User: The target is a substrate of the Dot/Icm secretion system from Legionella israelensis.

Target sequence: MRKYKDFAESKDSSERKNAVYLFLEQMEKRYNLYDQRREKLEEKEEAELSDKEKWQLEHSEDKKDCLAEMHNAVIEAFENKDMDFGIKKIKKIKQDNPDAFKSFNMFSKSHLQDFYAECKNILKTAKEIFKAAEEQSKQIFLPPLPEKLETSYHLDNDSEFGFSDSEDDNRSSFGM

Starting minibinder: SVRHLRVIAALSMAEATQEEQKIGAAILLRMLKEGRRLSPAEMAEVNEKGPKGVREFVSVLNAIYEELEAQ

This is the structural model for those sequences.
């Protein structure tokens, strides 16, 4: 899969849309990873936890919540075609939760910071696309999802944010 | 996820030709406002003449409506 930041650089419309879809799926995958990691670490005794694992346990809930809030801000921005709203909300999430966006040390990468940056890139690019469509008098309104589809969609909330991404373990193996 | 496909559909509508957009808008209005699945003829129309990125969203919506009708 392409890295998240490839969206803004792609000139192929089909590739951009596929990258956005995969990115949003990866946000859900990362959410579940934070949750699964927290559950796994809570099964260990404190003496068994490394310094990194103690840090991860301390910060996983805040990171999970920030990720969900950013994901939902992107979705809401597209639903309302208000990209400036989405950008402002994402910036406020980071401003209000600075510790969640930190990495463990200088050799670790903050995946939440990467998601933050790409959310902004997606919203900025989408703003340009919608502006161009409006200048051409295109009808770009999508009706909201009916309530019955939202109810069926939320039968298993944990699976909605399911993250399965072994890449994070590989990228975080250097350090400590 | 149906919410992620909706995002792609919105981008596809914005980038589609005006003729493709008219078909996509009409189909999605029927499905989302009227709350029903598509007939085979309507499905063929969106697949043939609608914006390409709308097709996956429509297909998933149609499957969800079929599942709800079976309940």
């Amino acid at each position: 899969m392409r890295k998240y930041k490839d969206f803004a650089e792609s000139k192929d419309s089909s590739e951009r849309k596929n990258a956005v879809y995969l990115f949003l799926e990866q946000m859900e995958k990362r959410y579940n990873l934070y949750d699964q990691r927290r559950e796994k670490l809570e099964e260990k005794e404190e003496a068994e936890l490394s310094d990194k694992e103690k840090w991860q346990l301390e910060h996983s809930e805040d990171k999970k919540d920030c990720l969900a809030e950013m994901h939902n801000a992107v979705i809401e921005a597209f639903e309302n075609k208000d990209m400036d709203f989405g950008i402002k909300k994402i910036k406020k999430i980071k401003q209000d939760n600075p510790d969640a966006f930190k990495s463990f040390n200088m050799f670790s990468k903050s995946h939440l910071q990467d998601f933050y940056a790409e959310c902004k890139n997606i919203l900025k690019t989408a703003k340009e696309i919608f502006k161009a469509a409006e200048e051409q008098s295109k009808q770009i309104f999508l009706p909201p999802l009916p309530e019955k589809l939202e109810t069926s969609y939320h039968l298993d909330n944990d699976s909605e944010f399911g993250f399965s991404d072994s890449e994070d373990d590989n990228r975080s193996s250097f350090g400590m | 996820s149906v919410r992620h496909l909706r995002v792609i559909a919105a981008l596809s509508m914005a980038e589609a030709t005006q003729e493709e957009q008219k078909i996509g808008a009409a189909i999605l209005l029927r499905m989302l406002k009227e709350g029903r699945r598509l007939s085979p003829a309507e499905m063929a129309e969106v697949n043939e003449k609608g914006p390409k990125g709308v097709r996956e969203f429509v297909s998933v919506l149609n499957a969800i409506y079929e599942e709800l009708e079976a309940q």

Structures and effects on binding are all computed predictions, not measurements.

Do the binder substitutions Arg3 to Phe and Phe57 to Glu weaken or strengthen its grip?

Model: They are predicted to weaken it greatly, leaving no reliable binding geometry. In the parent sequence, Arg3 in helix 1 lies against target Ile75 and Tyr153, and Phe57 in helix 4 against target Leu145. A carboxylate beside that leucine is plausibly costly, though either substitution could be responsible.

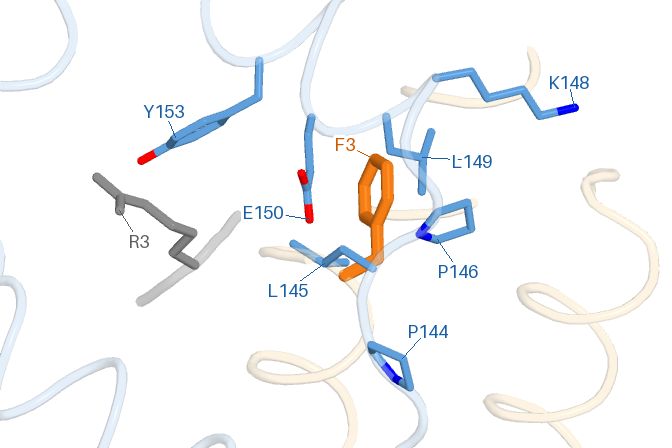
Arg3 to Phe overlaid on the parent pose near target Leu149 and Tyr153, with the old side chain gray, the new orange and target residues blue. The close-ups each come from a single predicted structure, whose polar contacts are dashed; the text counts only contacts that most of the models share.

User: Is the mutant with Ala10 to Ser and Tyr65 to Val worse than the parent sequence?

Model: No, it is predicted to be about equivalent. Ala10 in helix 1 touches target Leu142, whereas serine grazes target Phe78 and Phe130. Valine gives up Tyr65's contact with target Leu149. The binder shifts and its Glu56 pairs with target Lys17, perhaps compensating. Neither substitution is kept.

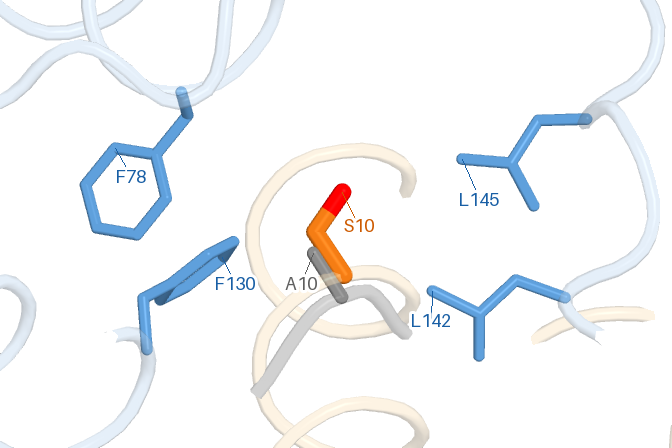
Ala10 to Ser beside target Phe78, Phe130 and Leu142.

User: Say whether Arg3 to Lys with Met13 to Lys raises binding.

Model: It doesn't; predicted binding falls sharply, with no dependable pose. Lysine keeps position 3 positive but may fit less well against target Ile75 and Tyr153. At position 13 in helix 1, it puts a charge where methionine meets the nonpolar target Leu142.

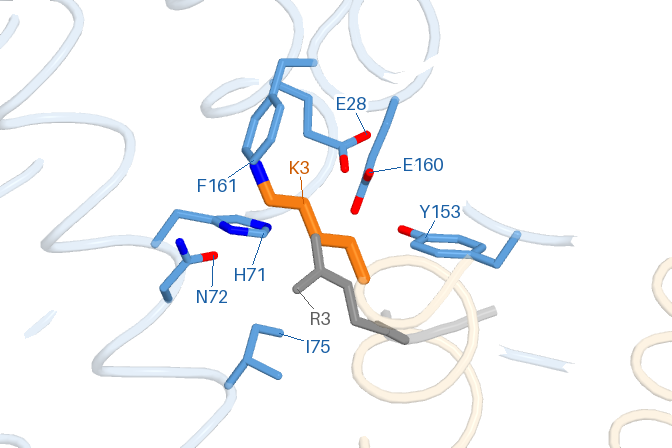
Arg3 to Lys overlaid on the parent pose near target Ile75 and Tyr153.

User: What would you expect from Ala9 to Lys and Ala25 to Glu?

Model: Expect much weaker binding, as the model cannot place this mutant confidently. Ala9 in helix 1 only brushes target Leu142, and Ala25 in helix 2 target Gln139. Such light contacts explain little, though long, charged side chains might crowd that target loop.

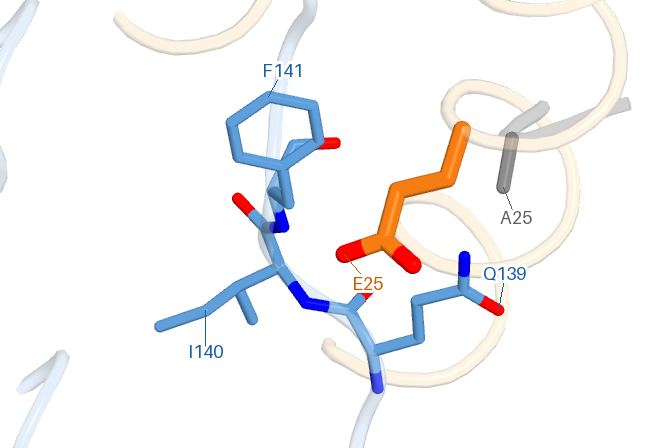
Ala25 to Glu overlaid on the parent pose near target Gln139, Ile140 and Phe141.

User: Do His4 to Asp and Gly35 to Gln loosen or tighten the grip?

Model: They loosen it greatly in the prediction, and the pose becomes uncertain. His4 in helix 1 nestles among target Tyr21, Leu24, Glu25, Glu28 and His71, hydrogen bonding to Glu25 and His71. Aspartate would probably repel those glutamates. Gly35, in a loop, just skims target Lys148, but could contribute too.

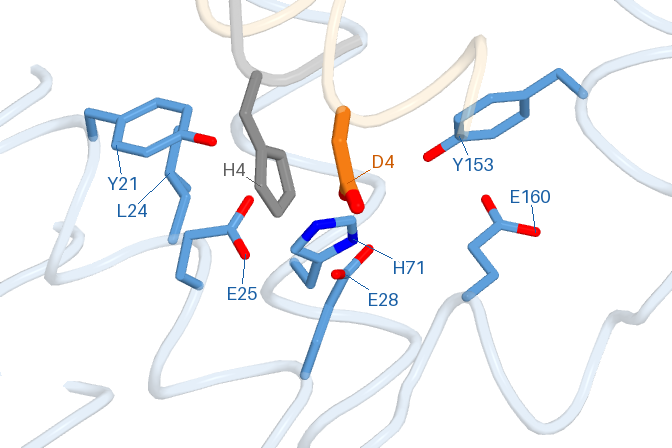
His4 to Asp overlaid on the parent pose near target Glu25, Glu28 and His71.

User: Is the mutant with Leu32 to Phe and Glu56 to Tyr a poorer binder?

Model: No, it is predicted to be better, and becomes the parent sequence. Glu56 in helix 4 has no lasting target contact, while tyrosine rests against target Ser14 and Lys17 and hydrogen bonds to Asn18. In helix 2, Leu32 lies on target Pro143 and Pro146, but phenylalanine only grazes Pro144. Tyrosine seems the likelier contributor, although the binder also shifts.

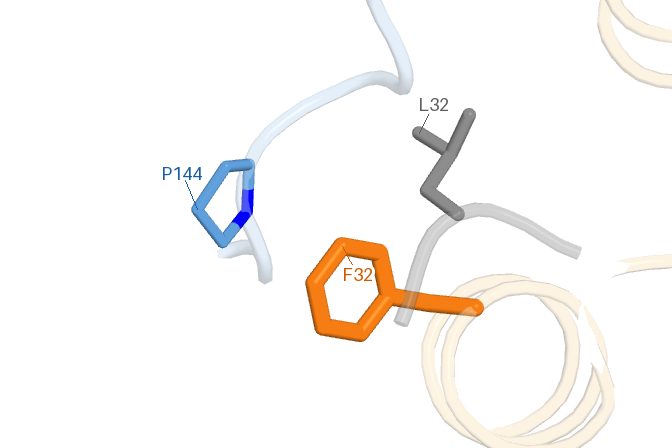
Leu32 to Phe near target Pro144, with the old binder overlaid on the new pose.

User: Does Ala10 to Arg with Met13 to Trp raise binding?

Model: It doesn't; modelled binding drops steeply, with no trustworthy pose. Ala10 now lightly touches target Phe130, and Met13 lies on target Leu142. Both replacements add bulk, and arginine brings charge to a nonpolar patch, but this pair cannot separate their effects.

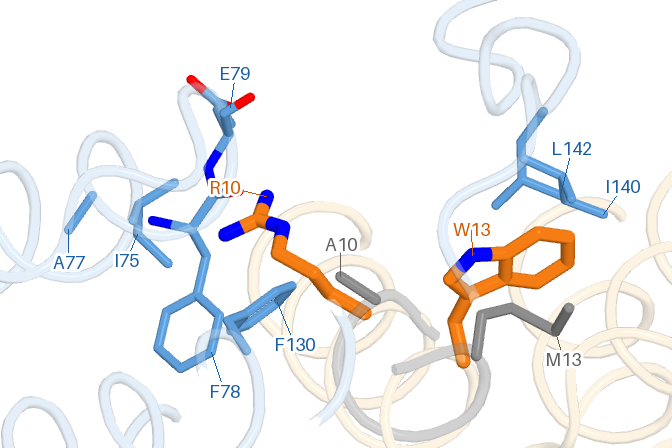
Ala10 to Arg and Met13 to Trp overlaid on the parent pose near target Phe78, Phe130 and Leu142.

User: What should I expect from His4 to Arg and Gln21 to Arg?

Model: Expect far weaker binding, with a shifted pose. Arg4 forms a salt bridge with target Glu28 but loses histidine's hydrogen bonds to target Glu25 and His71. In helix 2, Gln21 touches target Ile140, whereas Arg21 sits near the like charge of target Lys138. The lost bonds and the repulsion may both matter.

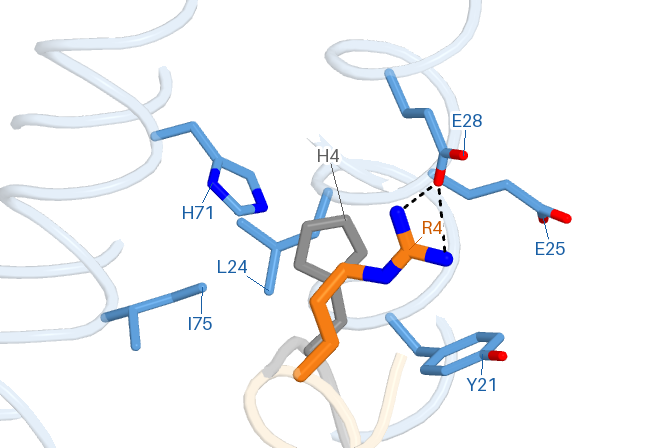
His4 to Arg among target Tyr21, Glu25, Glu28 and His71.

User: Do Met13 to Trp and Tyr65 to Phe weaken or strengthen the grip?

Model: They strengthen the predicted grip, and both join the parent sequence. Where methionine meets only target Leu142, tryptophan spreads across target Gln139, Phe141, Leu142 and Pro143, with backbone hydrogen bonds to Gln139 and Phe141. Phe65 retains tyrosine's contacts with target Pro146 and Leu149, so the broad indole probably supplies the gain.

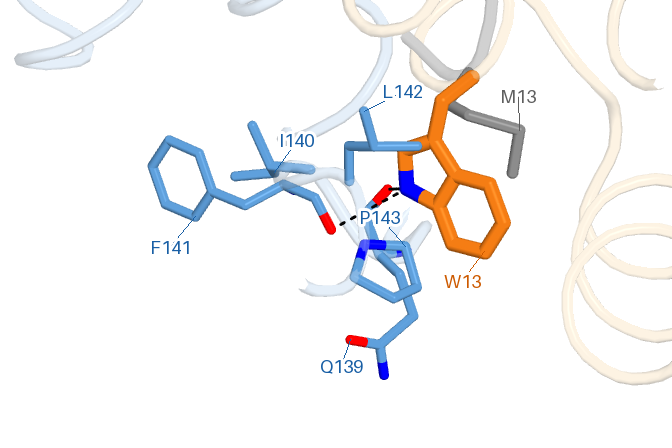
Met13 to Trp beside target Gln139, Phe141, Leu142 and Pro143.

User: Is the mutant with Ala10 to Arg and Lys33 to Arg worse?

Model: Yes, it is predicted to be far worse, with no convincing placement. Ala10 sits at the edge of target Phe78, Phe130 and Leu142, a hydrophobic cluster that probably cannot accommodate arginine. Lys33 in helix 2 makes no persistent target contact, so it is the weaker suspect.

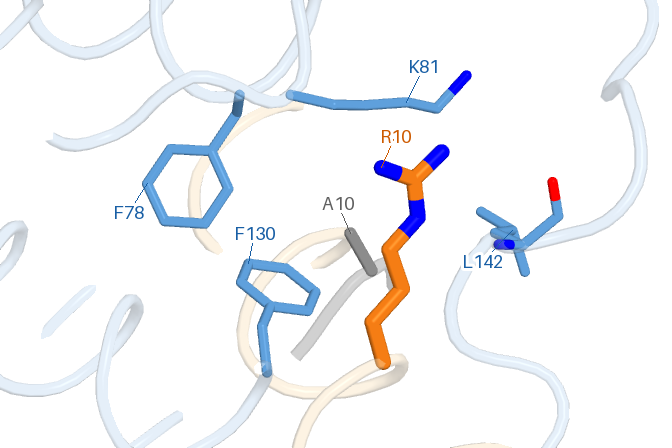
Ala10 to Arg overlaid on the parent pose near target Phe78, Phe130 and Leu142.

User: Say whether Ala10 to Arg with Phe32 to Leu improves binding.

Model: It doesn't; computed binding is much lower and the pose is again unresolved. Phe32 now rests on target Pro146, which leucine reaches in the starting design. That points to arginine replacing alanine beside the target's phenylalanines.

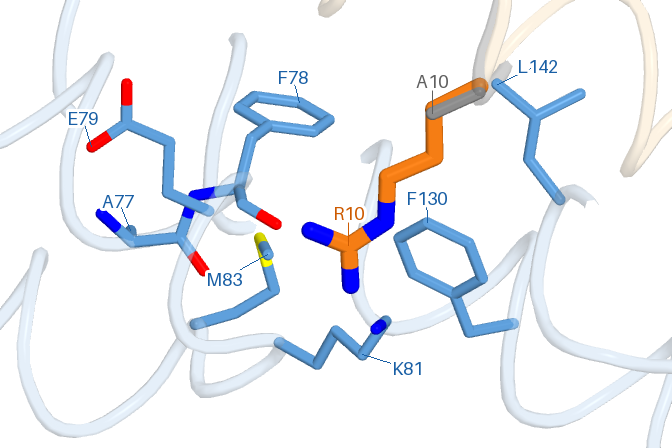
Ala10 to Arg overlaid on the parent pose near target Phe78, Lys81 and Phe130.

User: What would you expect from Phe32 to Leu and Lys33 to Arg?

Model: Expect roughly unchanged binding, so the parent sequence stays. Leucine covers target Pro146 as phenylalanine does, and neither residue at 33 steadily engages the target. This implicates Arg10 in the previous two losses, and supports Tyr56 as the source of the earlier gain.

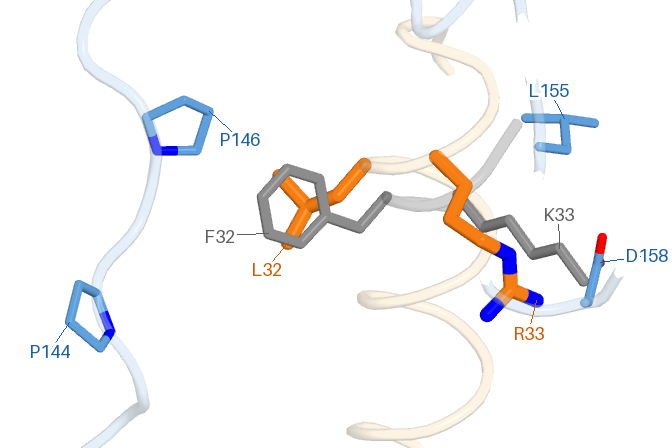
Phe32 to Leu and Lys33 to Arg with target Pro144 and Pro146.

User: Do Ala10 to Arg and Gln18 to Glu loosen or tighten the grip?

Model: They are predicted to loosen it severely, leaving no credible pose. Gln18 in helix 2 touches target Lys138 and hydrogen bonds to the backbone of Ser137, and glutamate lacks its amide donor. Arginine crowding the hydrophobic cluster could, however, explain the loss alone.

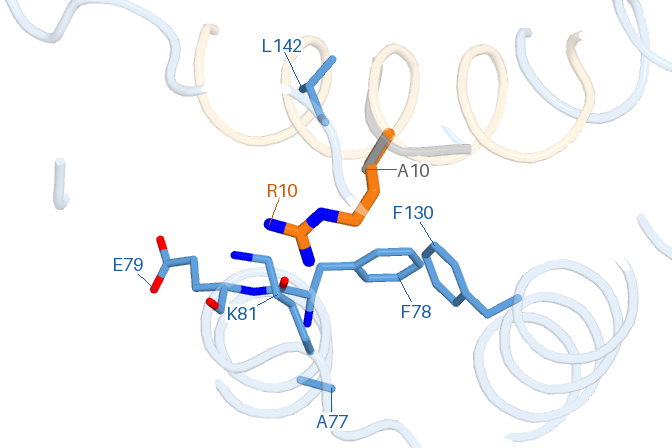
Ala10 to Arg overlaid on the parent pose near target Phe78, Glu79 and Phe130.

User: Is the mutant with Ile8 to Thr and Leu11 to Glu worse?

Model: Yes, far worse in the prediction, and its position on the target is uncertain. In helix 1, Ile8 lies against target Lys17, Val20 and Tyr21, and Leu11 against target Lys17, Phe78 and Ala126. Polar replacements probably spoil this hydrophobic packing, despite the nearby lysine.

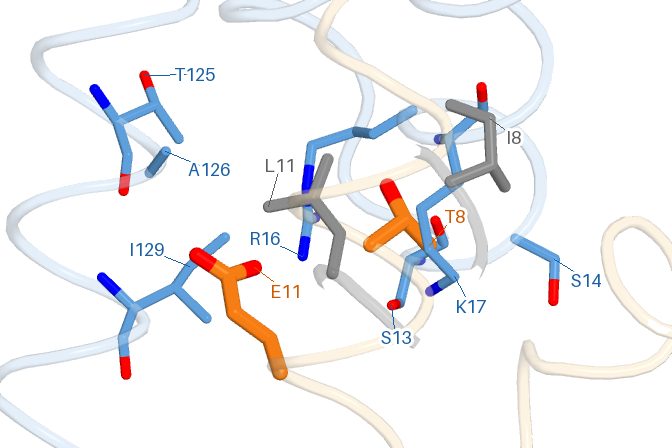
Ile8 to Thr and Leu11 to Glu overlaid on the parent pose near target Lys17, Ala126 and Ile129.

User: Does Gln18 to Asp with Leu61 to Ala raise binding?

Model: It doesn't; it lowers predicted binding. The shorter aspartate loses glutamine's bond to the target Ser137 backbone and only skims Lys138, while binder Trp13 loses packing against target Gln139 and Phe141. Position 61 in helix 4 brushes target Leu145 either way, though alanine might also loosen the binder's fold.

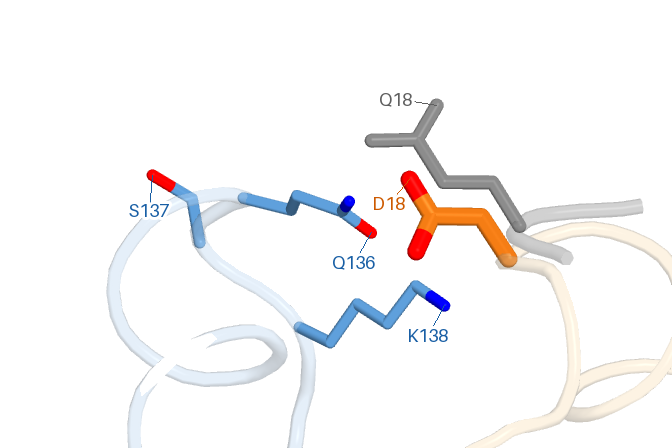
Gln18 to Asp beside target Gln136, Ser137 and Lys138.

User: What should I expect from Arg6 to Lys and Glu15 to Ile?

Model: Expect much weaker binding, with no well-defined pose. In helix 1, Arg6 touches target Leu145, hydrogen bonds to the Pro146 backbone and pairs with Glu147, a combination lysine may not match. Glu15 forms salt bridges with target Arg16 and Lys17 and a hydrogen bond to Ser13, which isoleucine's side chain cannot make.

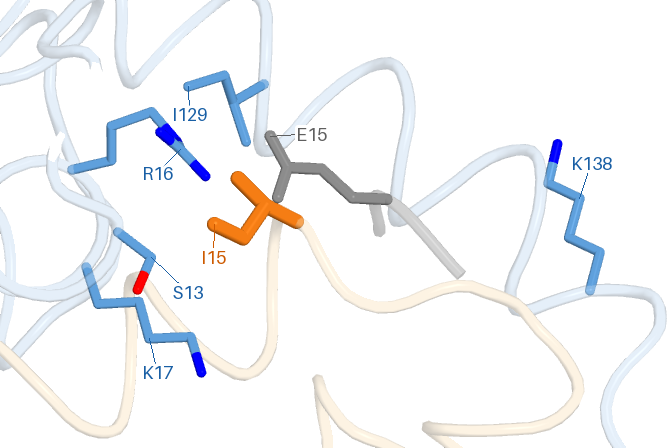
Glu15 to Ile overlaid on the parent pose near target Ser13, Arg16 and Lys17.

User: Which design is best overall, and what does this target want?

Model: The best carries Met13 to Trp, Leu32 to Phe, Glu56 to Tyr and Tyr65 to Phe. It is predicted to bind far better than the starting design, with a confidently modelled interface.

Final sequence: SVRHLRVIAALSWAEATQEEQKIGAAILLRMFKEGRRLSPAEMAEVNEKGPKGVRYFVSVLNAIFEELEAQ

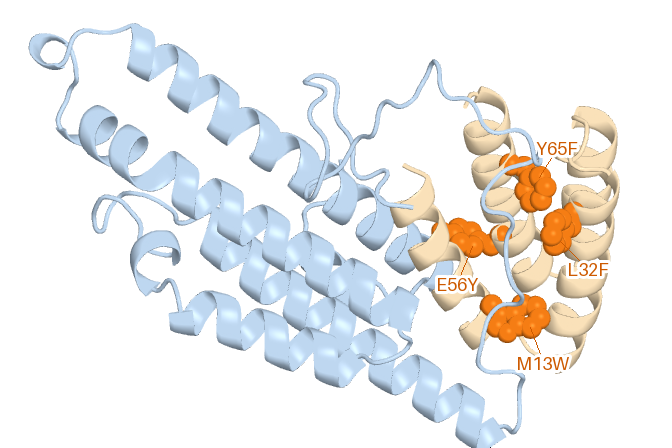
The whole final complex, with the target pale blue, the binder pale orange and side chains that differ from the start as orange spheres.

Most substitutions come in pairs, so individual preferences are inferences. The predictions favor an interface carried by binder helix 1: histidine at 4 beside target Glu25 and His71, arginine at 6 toward target Glu147, hydrophobic residues at 7, 8 and 11, a small residue at 10, and glutamate at 15 facing target Arg16 and Lys17.

They also favor Trp13 and Gln18 bonding to the backbone of the target loop from Ser137 to Pro143, and Tyr56 reaching target Asn18. Binder position 32 accepts leucine or phenylalanine, and 33 lysine or arginine.

They disfavor arginine at binder position 10 most consistently. Replacing Arg3 or His4, adding charge against the target's nonpolar patches, and placing a positive residue beside target Lys138 also accompany large predicted losses.